Client: The target is a bacterial tetratricopeptide repeat protein, and the binder is an 84-residue miniprotein. Every structure and every change in binding discussed here comes from a structure prediction model's confidence in the interface; nothing has been measured in a lab.
Target sequence: MTATSPGDAFARWLATLEGRYAAIEQTLAAPPAADRDRVKRDIIGLFKEADAALTELTEFKESIRRLVDRYKQWNAAGEEEPAAPEPGPTRRADHLGASTFIEKGWSYISLGDFGAATEALRRALELAPGSVQAESLLGWALMLQGQYDDAMAQLSQVLMKEPGNALARVNVGYICLTKGIFGEAIEHLSRAIRLDSDRKATLYAHYYLGLVYLQREMYDDAQSFFRKTLALGPNLVEAHFDLGRACWFGGDRAGAMQAWRQGHAQNRFSRWAKRCQEMLDVAASGGEVPRGLLS
Starting design sequence: SKKEKVLKLIEEIKKEAESIEDEKLWNAIQALQMLAYLSDDESLDYEQIKEIYELVKKVKKNGGKDVELAIKATRSAIKLILLL
The first mutant is M34W + L82H. What happens?

Consultant: In the starting design, Met34 on the binder's helix 2 packs against the target's Trp106, Leu203, Gly233, Asn235 and Leu236, while Leu82 on helix 4 rests on the target's Glu103. With both substitutions, predicted binding is weaker, so the start remains the best design so far. The model finds no reliable pose, so new contacts can't be read. Trp may be too bulky for Met34's place, but the pair can't be separated.

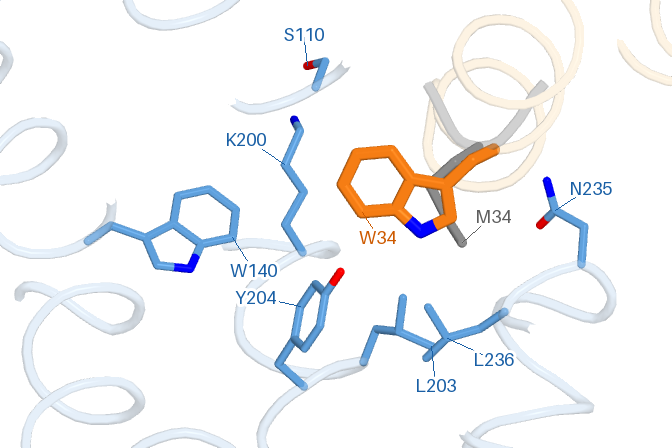
M34W, old side chain gray and new one orange, with target residues including Trp106's neighbors Leu203, Asn235 and Leu236 in blue. These views use one predicted model apiece and draw its polar contacts as dashes; the discussion ignores those that don't recur across predictions.

Client: Next is L38D, also on helix 2. Does an acid work there?

Consultant: The binder's Leu38 packs on the target's Arg199, Lys200 and Leu203. Predicted binding is much weaker with Asp, and the substitution is dropped. Again no trustworthy pose emerges. Two basic target residues might seem to invite an acid, but Asp is short and charged, and it probably can't replace Leu's greasy contact.

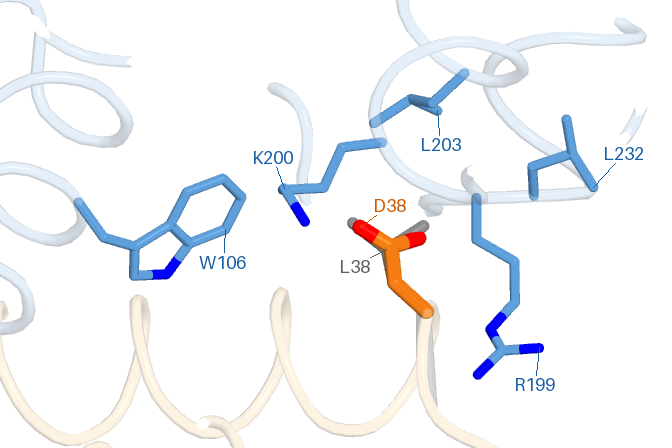
L38D laid onto the earlier design's pose, with the target's Arg199, Lys200 and Leu203 among the residues drawn.

Client: And L83F, on helix 4?

Consultant: Leu83 makes only marginal contact with the target's Arg65 and Lys72. The swap leaves predicted binding about the same, so the best design so far stands. Phe83 now packs on the target's Phe47, one aromatic ring against another. Elsewhere the binder's Glu42 and Asp45 gain salt bridges to the target's Lys40 and Lys48, but its Asp40 loses one to Arg199. Those shifts may offset each other.

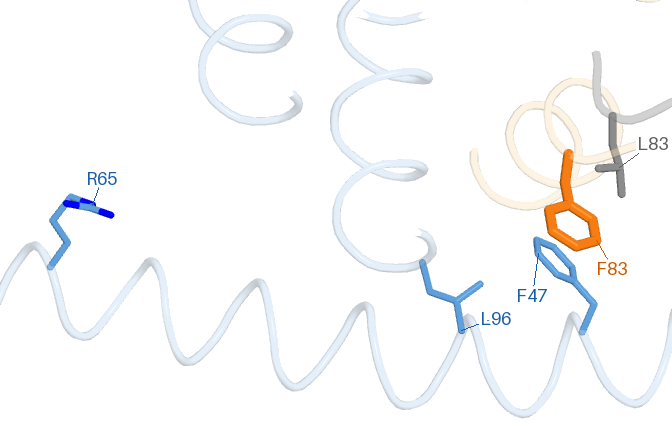
L83F beside the target's Phe47, Arg65 and Leu96.

Client: Position 34 again: M34D + L82M.

Consultant: The old contacts are those of the first mutant: Met34 in its mostly nonpolar patch, Leu82 on the target's Glu103. Predicted binding is much weaker, and neither substitution is kept. The pose is unreliable here too. A charge in Met34's place is the likelier culprit, since Leu to Met is a mild change, but no mutant tests them apart.

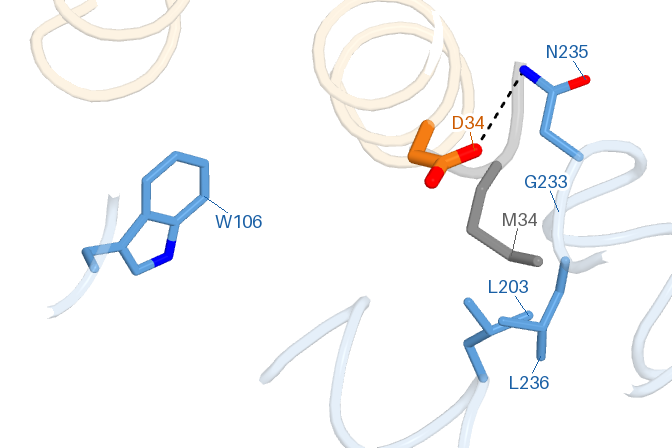
M34D facing the target's Trp106, Leu203, Gly233, Asn235 and Leu236.

Client: If Asp fails at 38, what about the opposite charge, L38R?

Consultant: The same Leu38 contacts are at stake: the target's Arg199, Lys200 and Leu203. Predicted binding is again much weaker, and Leu38 stays. The model can't place this mutant confidently either. Arg would bring positive charge toward two positive residues, yet Asp fails as well, so losing the nonpolar side chain is the explanation that fits both.

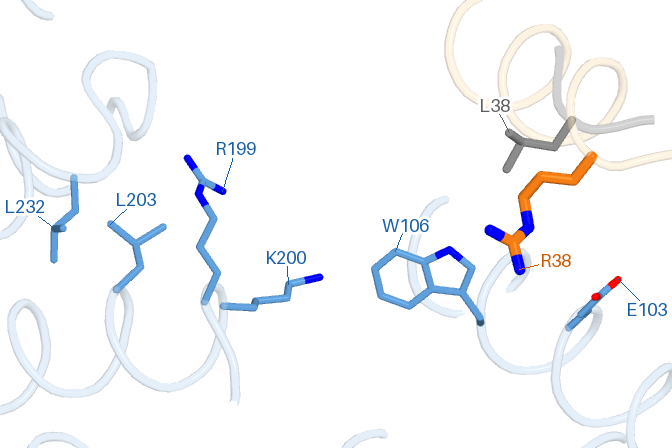
L38R near the target's Arg199, Lys200 and Leu203, among other residues drawn.

Client: Now E21I + E23H, near the start of helix 2.

Consultant: Glu21 lies at the edge of reach of the target's Arg268, and Glu23 packs on the target's Phe269. Predicted binding is much weaker with the pair, which is rejected. With no dependable pose, the cause stays open; removing two acids near a basic residue may contribute.

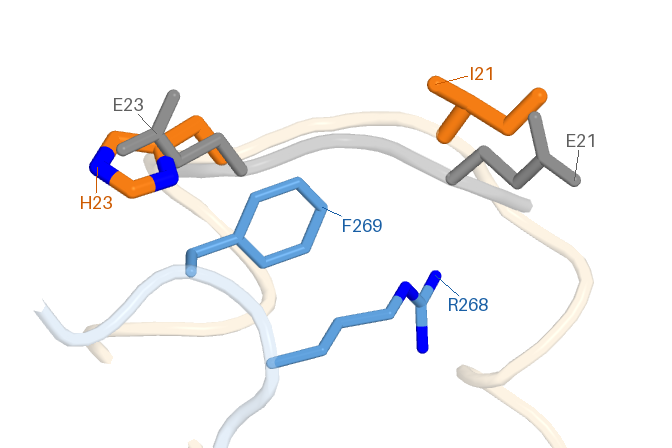
E21I + E23H laid onto the earlier design's pose, with the target's Arg268 and Phe269.

Client: What does one extra carbon do in N27Q?

Consultant: Asn27, on helix 2, packs on the target's Leu111 and hydrogen-bonds to the target's Asn267. This time predicted binding is stronger, and N27Q becomes the best design so far. Gln27 keeps the Leu111 contact but loses the hydrogen bond. Gains appear elsewhere, including a salt bridge from the binder's Arg75 to the target's Glu103. The contacts at position 27 alone don't explain the improvement.

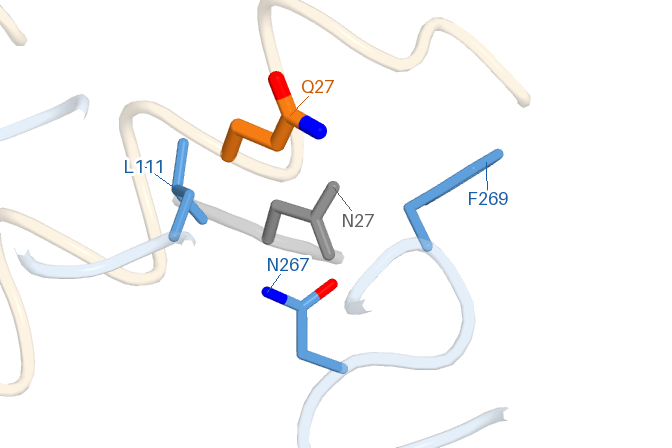
N27Q with the target's Leu111, Asn267 and Phe269.

Client: On that background, W26N takes away a large aromatic. Is it missed?

Consultant: Trp26 hydrogen-bonds to the target's Asn267 and packs on its Phe269. Predicted binding is about the same without it, so the best design so far doesn't change. Asn26 still touches Phe269, and the binder's Lys14 gains a hydrogen bond to the backbone of the target's Gln266, though Glu23 lets go of Phe269. The new bond may compensate for what is lost.

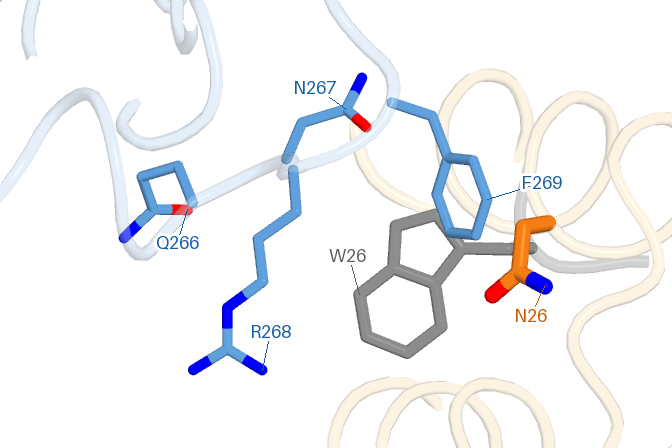
W26N with the target's Gln266, Asn267, Arg268 and Phe269.

Client: Position 82 returns, alone this time: L82R.

Consultant: In the current best design, Leu82 only grazes the target's Gln133. Predicted binding is stronger with Arg, and L82R is carried forward. Arg82 packs on the target's Trp106, plausibly because its long side chain can reach the ring and lie against it. There is a price: the binder's Gln27, Ala31 and Met34 lose their contacts with Leu111, Ser107 and Trp106 respectively.

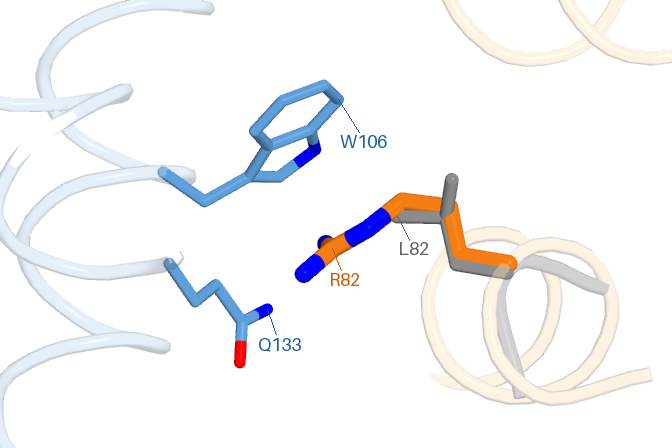
L82R, with the old binder laid onto the new pose, near the target's Trp106 and Gln133.

Client: Then a pair on helix 2, Q30H + L35E.

Consultant: Gln30 packs on the target's Asn267 and hydrogen-bonds to Asn235 and to the backbone of Gln266; its own backbone also bonds to Asn235. Leu35 has no lasting target contact. Together the substitutions make predicted binding much stronger, and both are kept. His30 packs on the target's Asn235, Gln266 and Asn267 and bonds to the backbone of Asn235, while Glu35 forms a salt bridge with the target's Lys200. Opposite charges make that second change easy to rationalize, but the gain belongs to the pair.

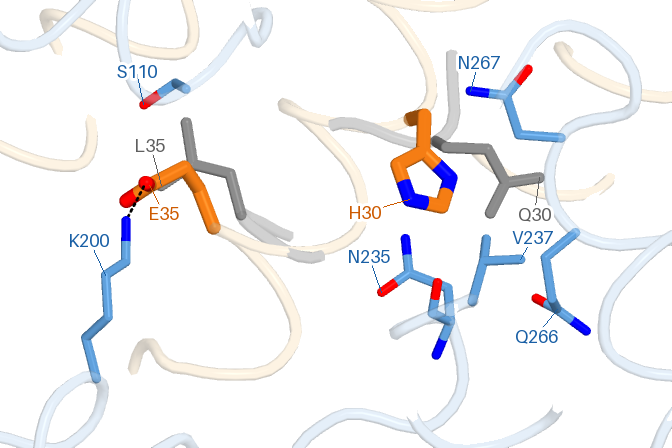
Q30H + L35E, with the target's Lys200, Asn235, Gln266 and Asn267 among the residues drawn.

Client: Would a larger ring do better at 30? The mutant is E23Y + H30Y.

Consultant: Glu23 packs on the target's Phe269, and His30 has the contacts just described. Predicted binding is much weaker, so both originals stay. Tyr23 finds no stable partner. Tyr30 keeps its backbone bond to Asn235 and its packing on Asn267, but loses the side-chain hydrogen bond and the contact with Gln266. Either change could be responsible.

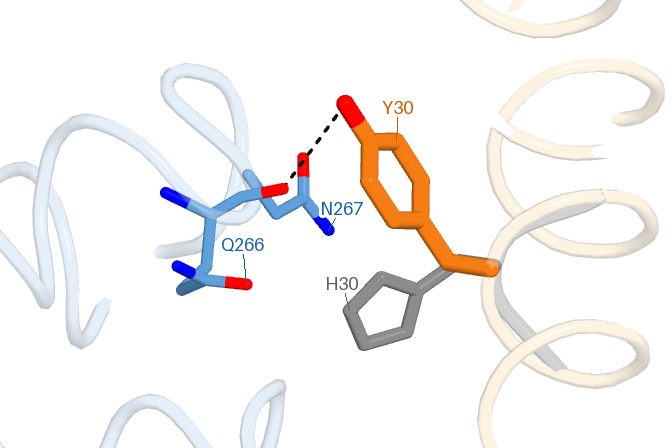
H30Y, with the old binder laid onto the new pose, near the target's Gln266 and Asn267.

Client: Position 23 once more, in E23I + Y37F.

Consultant: Glu23 still packs on the target's Phe269; Tyr37 packs on Gly233, Pro234 and Asn235. Predicted binding is much weaker here as well, and the best design so far is retained. Ile23 makes no steady contact, while Phe37 keeps Pro234 and Asn235 but not Gly233. The binder's Glu21 also loses its salt bridge to the target's Arg268. Losing Glu23 is a plausible cause, though Y37F isn't cleared.

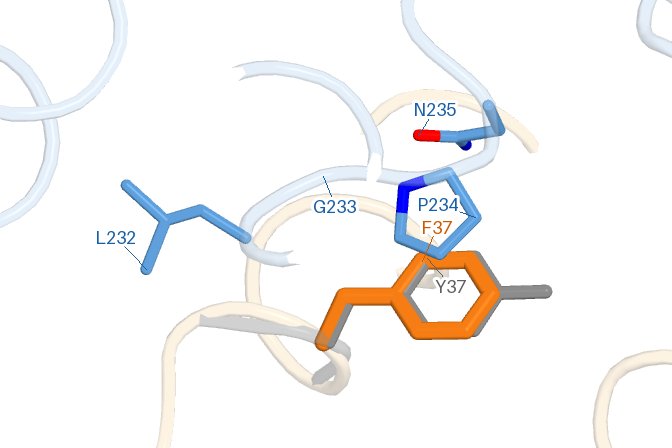
Y37F, with the old binder laid onto the new pose, near the target's Leu232, Gly233, Pro234 and Asn235.

Client: Q27N + R75L puts Asn back at 27. Does that undo the earlier step?

Consultant: Gln27 now hydrogen-bonds to the target's Asn267, and Arg75 only skims Leu111. Predicted binding is stronger, so this pair becomes the best design so far. Asn27 keeps the bond to Asn267, adds one to the backbone of Leu111, and packs on Leu111. Leu75 packs on the target's Ser107 and Leu111, a sensible nonpolar match. The two effects can't be divided.

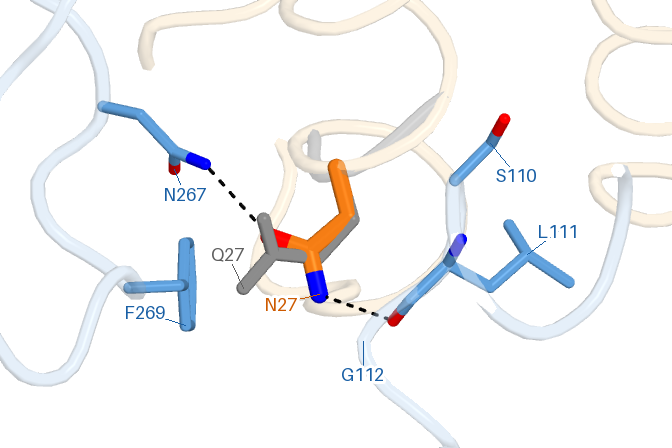
Q27N, with the old binder laid onto the new pose, near the target's Leu111 and Asn267, among other residues.

Client: What about W26F?

Consultant: Trp26 now packs on the target's Asn267, Arg268 and Phe269. Predicted binding is essentially unchanged, and Trp stays. Phe26 holds on to Asn267 and Phe269 but loses Arg268. A smaller aromatic ring seems to be enough.

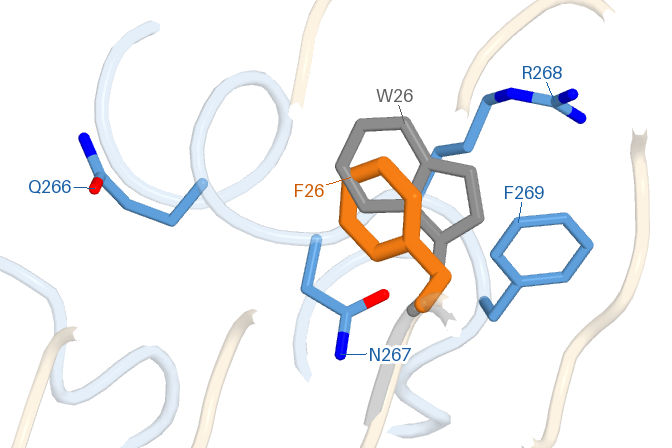
W26F with the target's Gln266, Asn267, Arg268 and Phe269.

Client: And D22S, in the loop before helix 2?

Consultant: Asp22 hardly reaches the target's Phe269, and neither does Ser22. Predicted binding stays level, so the substitution isn't adopted. With so little contact, there is little to lose.

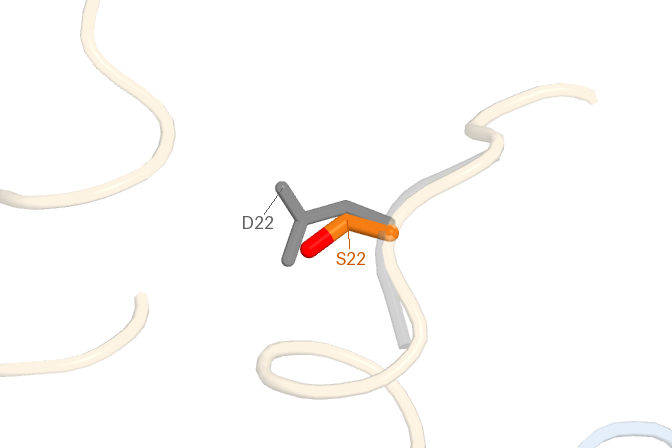
D22S, with no target residue close enough to be drawn.

Client: Does D22E, which keeps the charge but lengthens the side chain, reach further?

Consultant: No. Asp22's faint contact with the target's Phe269 is no closer with Glu22. Predicted binding again holds steady, and Asp22 remains.

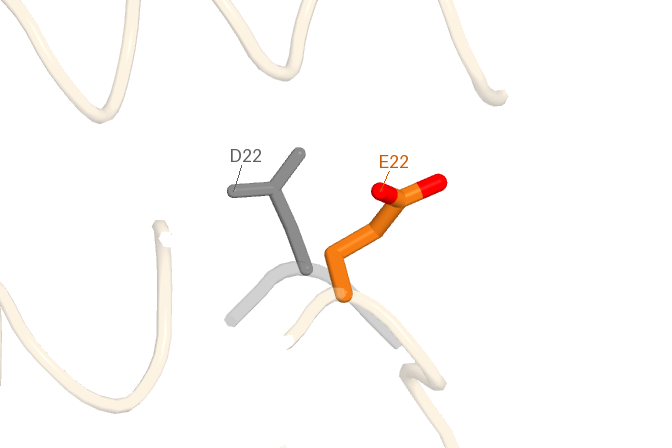
D22E, with no target residue close enough to be drawn.

Client: Finally, L75K tests the recently introduced Leu.

Consultant: Leu75 packs on the target's Ser107 and Leu111. Predicted binding is about the same with Lys, and Leu75 is kept. Lys75 has no steady contact, and the binder's Asn27 loses its contacts with Leu111. The contacts alone would suggest a loss, so they don't explain this result.

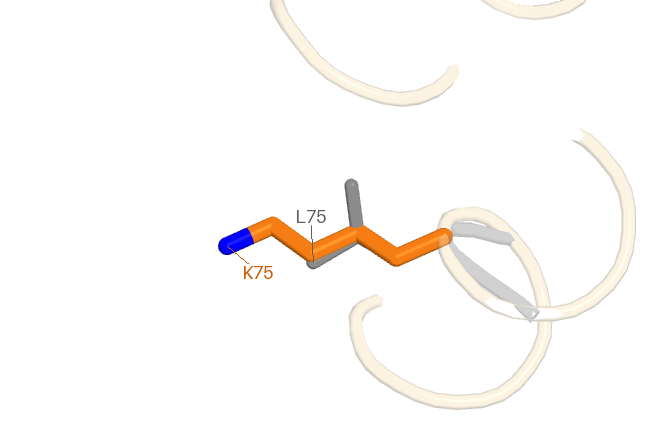
L75K, with the old binder laid onto the new pose and no target residue close enough to be drawn.

Client: Which design comes out on top?

Consultant: The Q27N + R75L mutant. Relative to the start it carries Q30H, L35E, R75L and L82R, with Asn27 restored, and its predicted binding is much stronger.
Final design sequence: SKKEKVLKLIEEIKKEAESIEDEKLWNAIHALQMEAYLSDDESLDYEQIKEIYELVKKVKKNGGKDVELAIKATLSAIKLIRLL

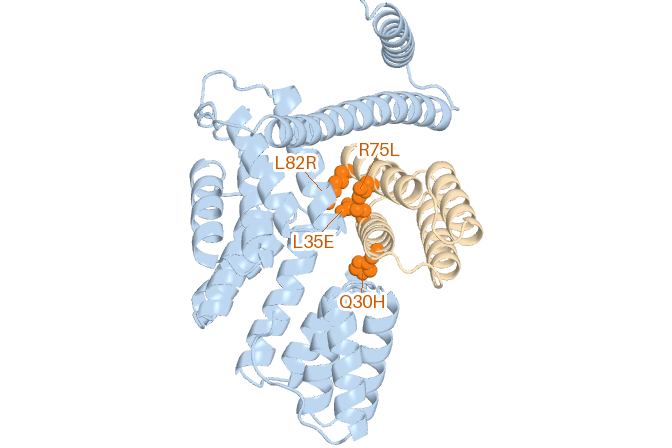
The whole final complex, target pale blue and binder pale orange, with the side chains that differ from the start as orange spheres.

Client: What does this target want from a binder?

Consultant: The predictions favor a helix 2 that keeps a nonpolar side chain at 38, against the target's Arg199, Lys200 and Leu203; both charges tried there fail badly. Met34 suits the patch around Leu203 and Leu236, and the Trp and Asp mutants do worse, though each also changes 82. Glu23 is best left alone: all three mutants that replace it are much weaker, always alongside another substitution.

Charge helps where it has a partner. Arg82 against the target's Trp106 is the clearest gain, since it is tested alone. Glu35 facing Lys200 and His30 beside Asn235 arrive together, so they share the credit, and Tyr at 30 fails only in company with E23Y.

Other positions are forgiving. Asn and Gln both serve at 27, Asn or Phe can stand in for Trp26, Phe for Leu83, and Ser or Glu for Asp22. Leu75 makes sensible contacts, but Lys does as well there, so its own value is uncertain. What the predictions most advise against is putting a charge into the greasy part of helix 2 or disturbing Glu23.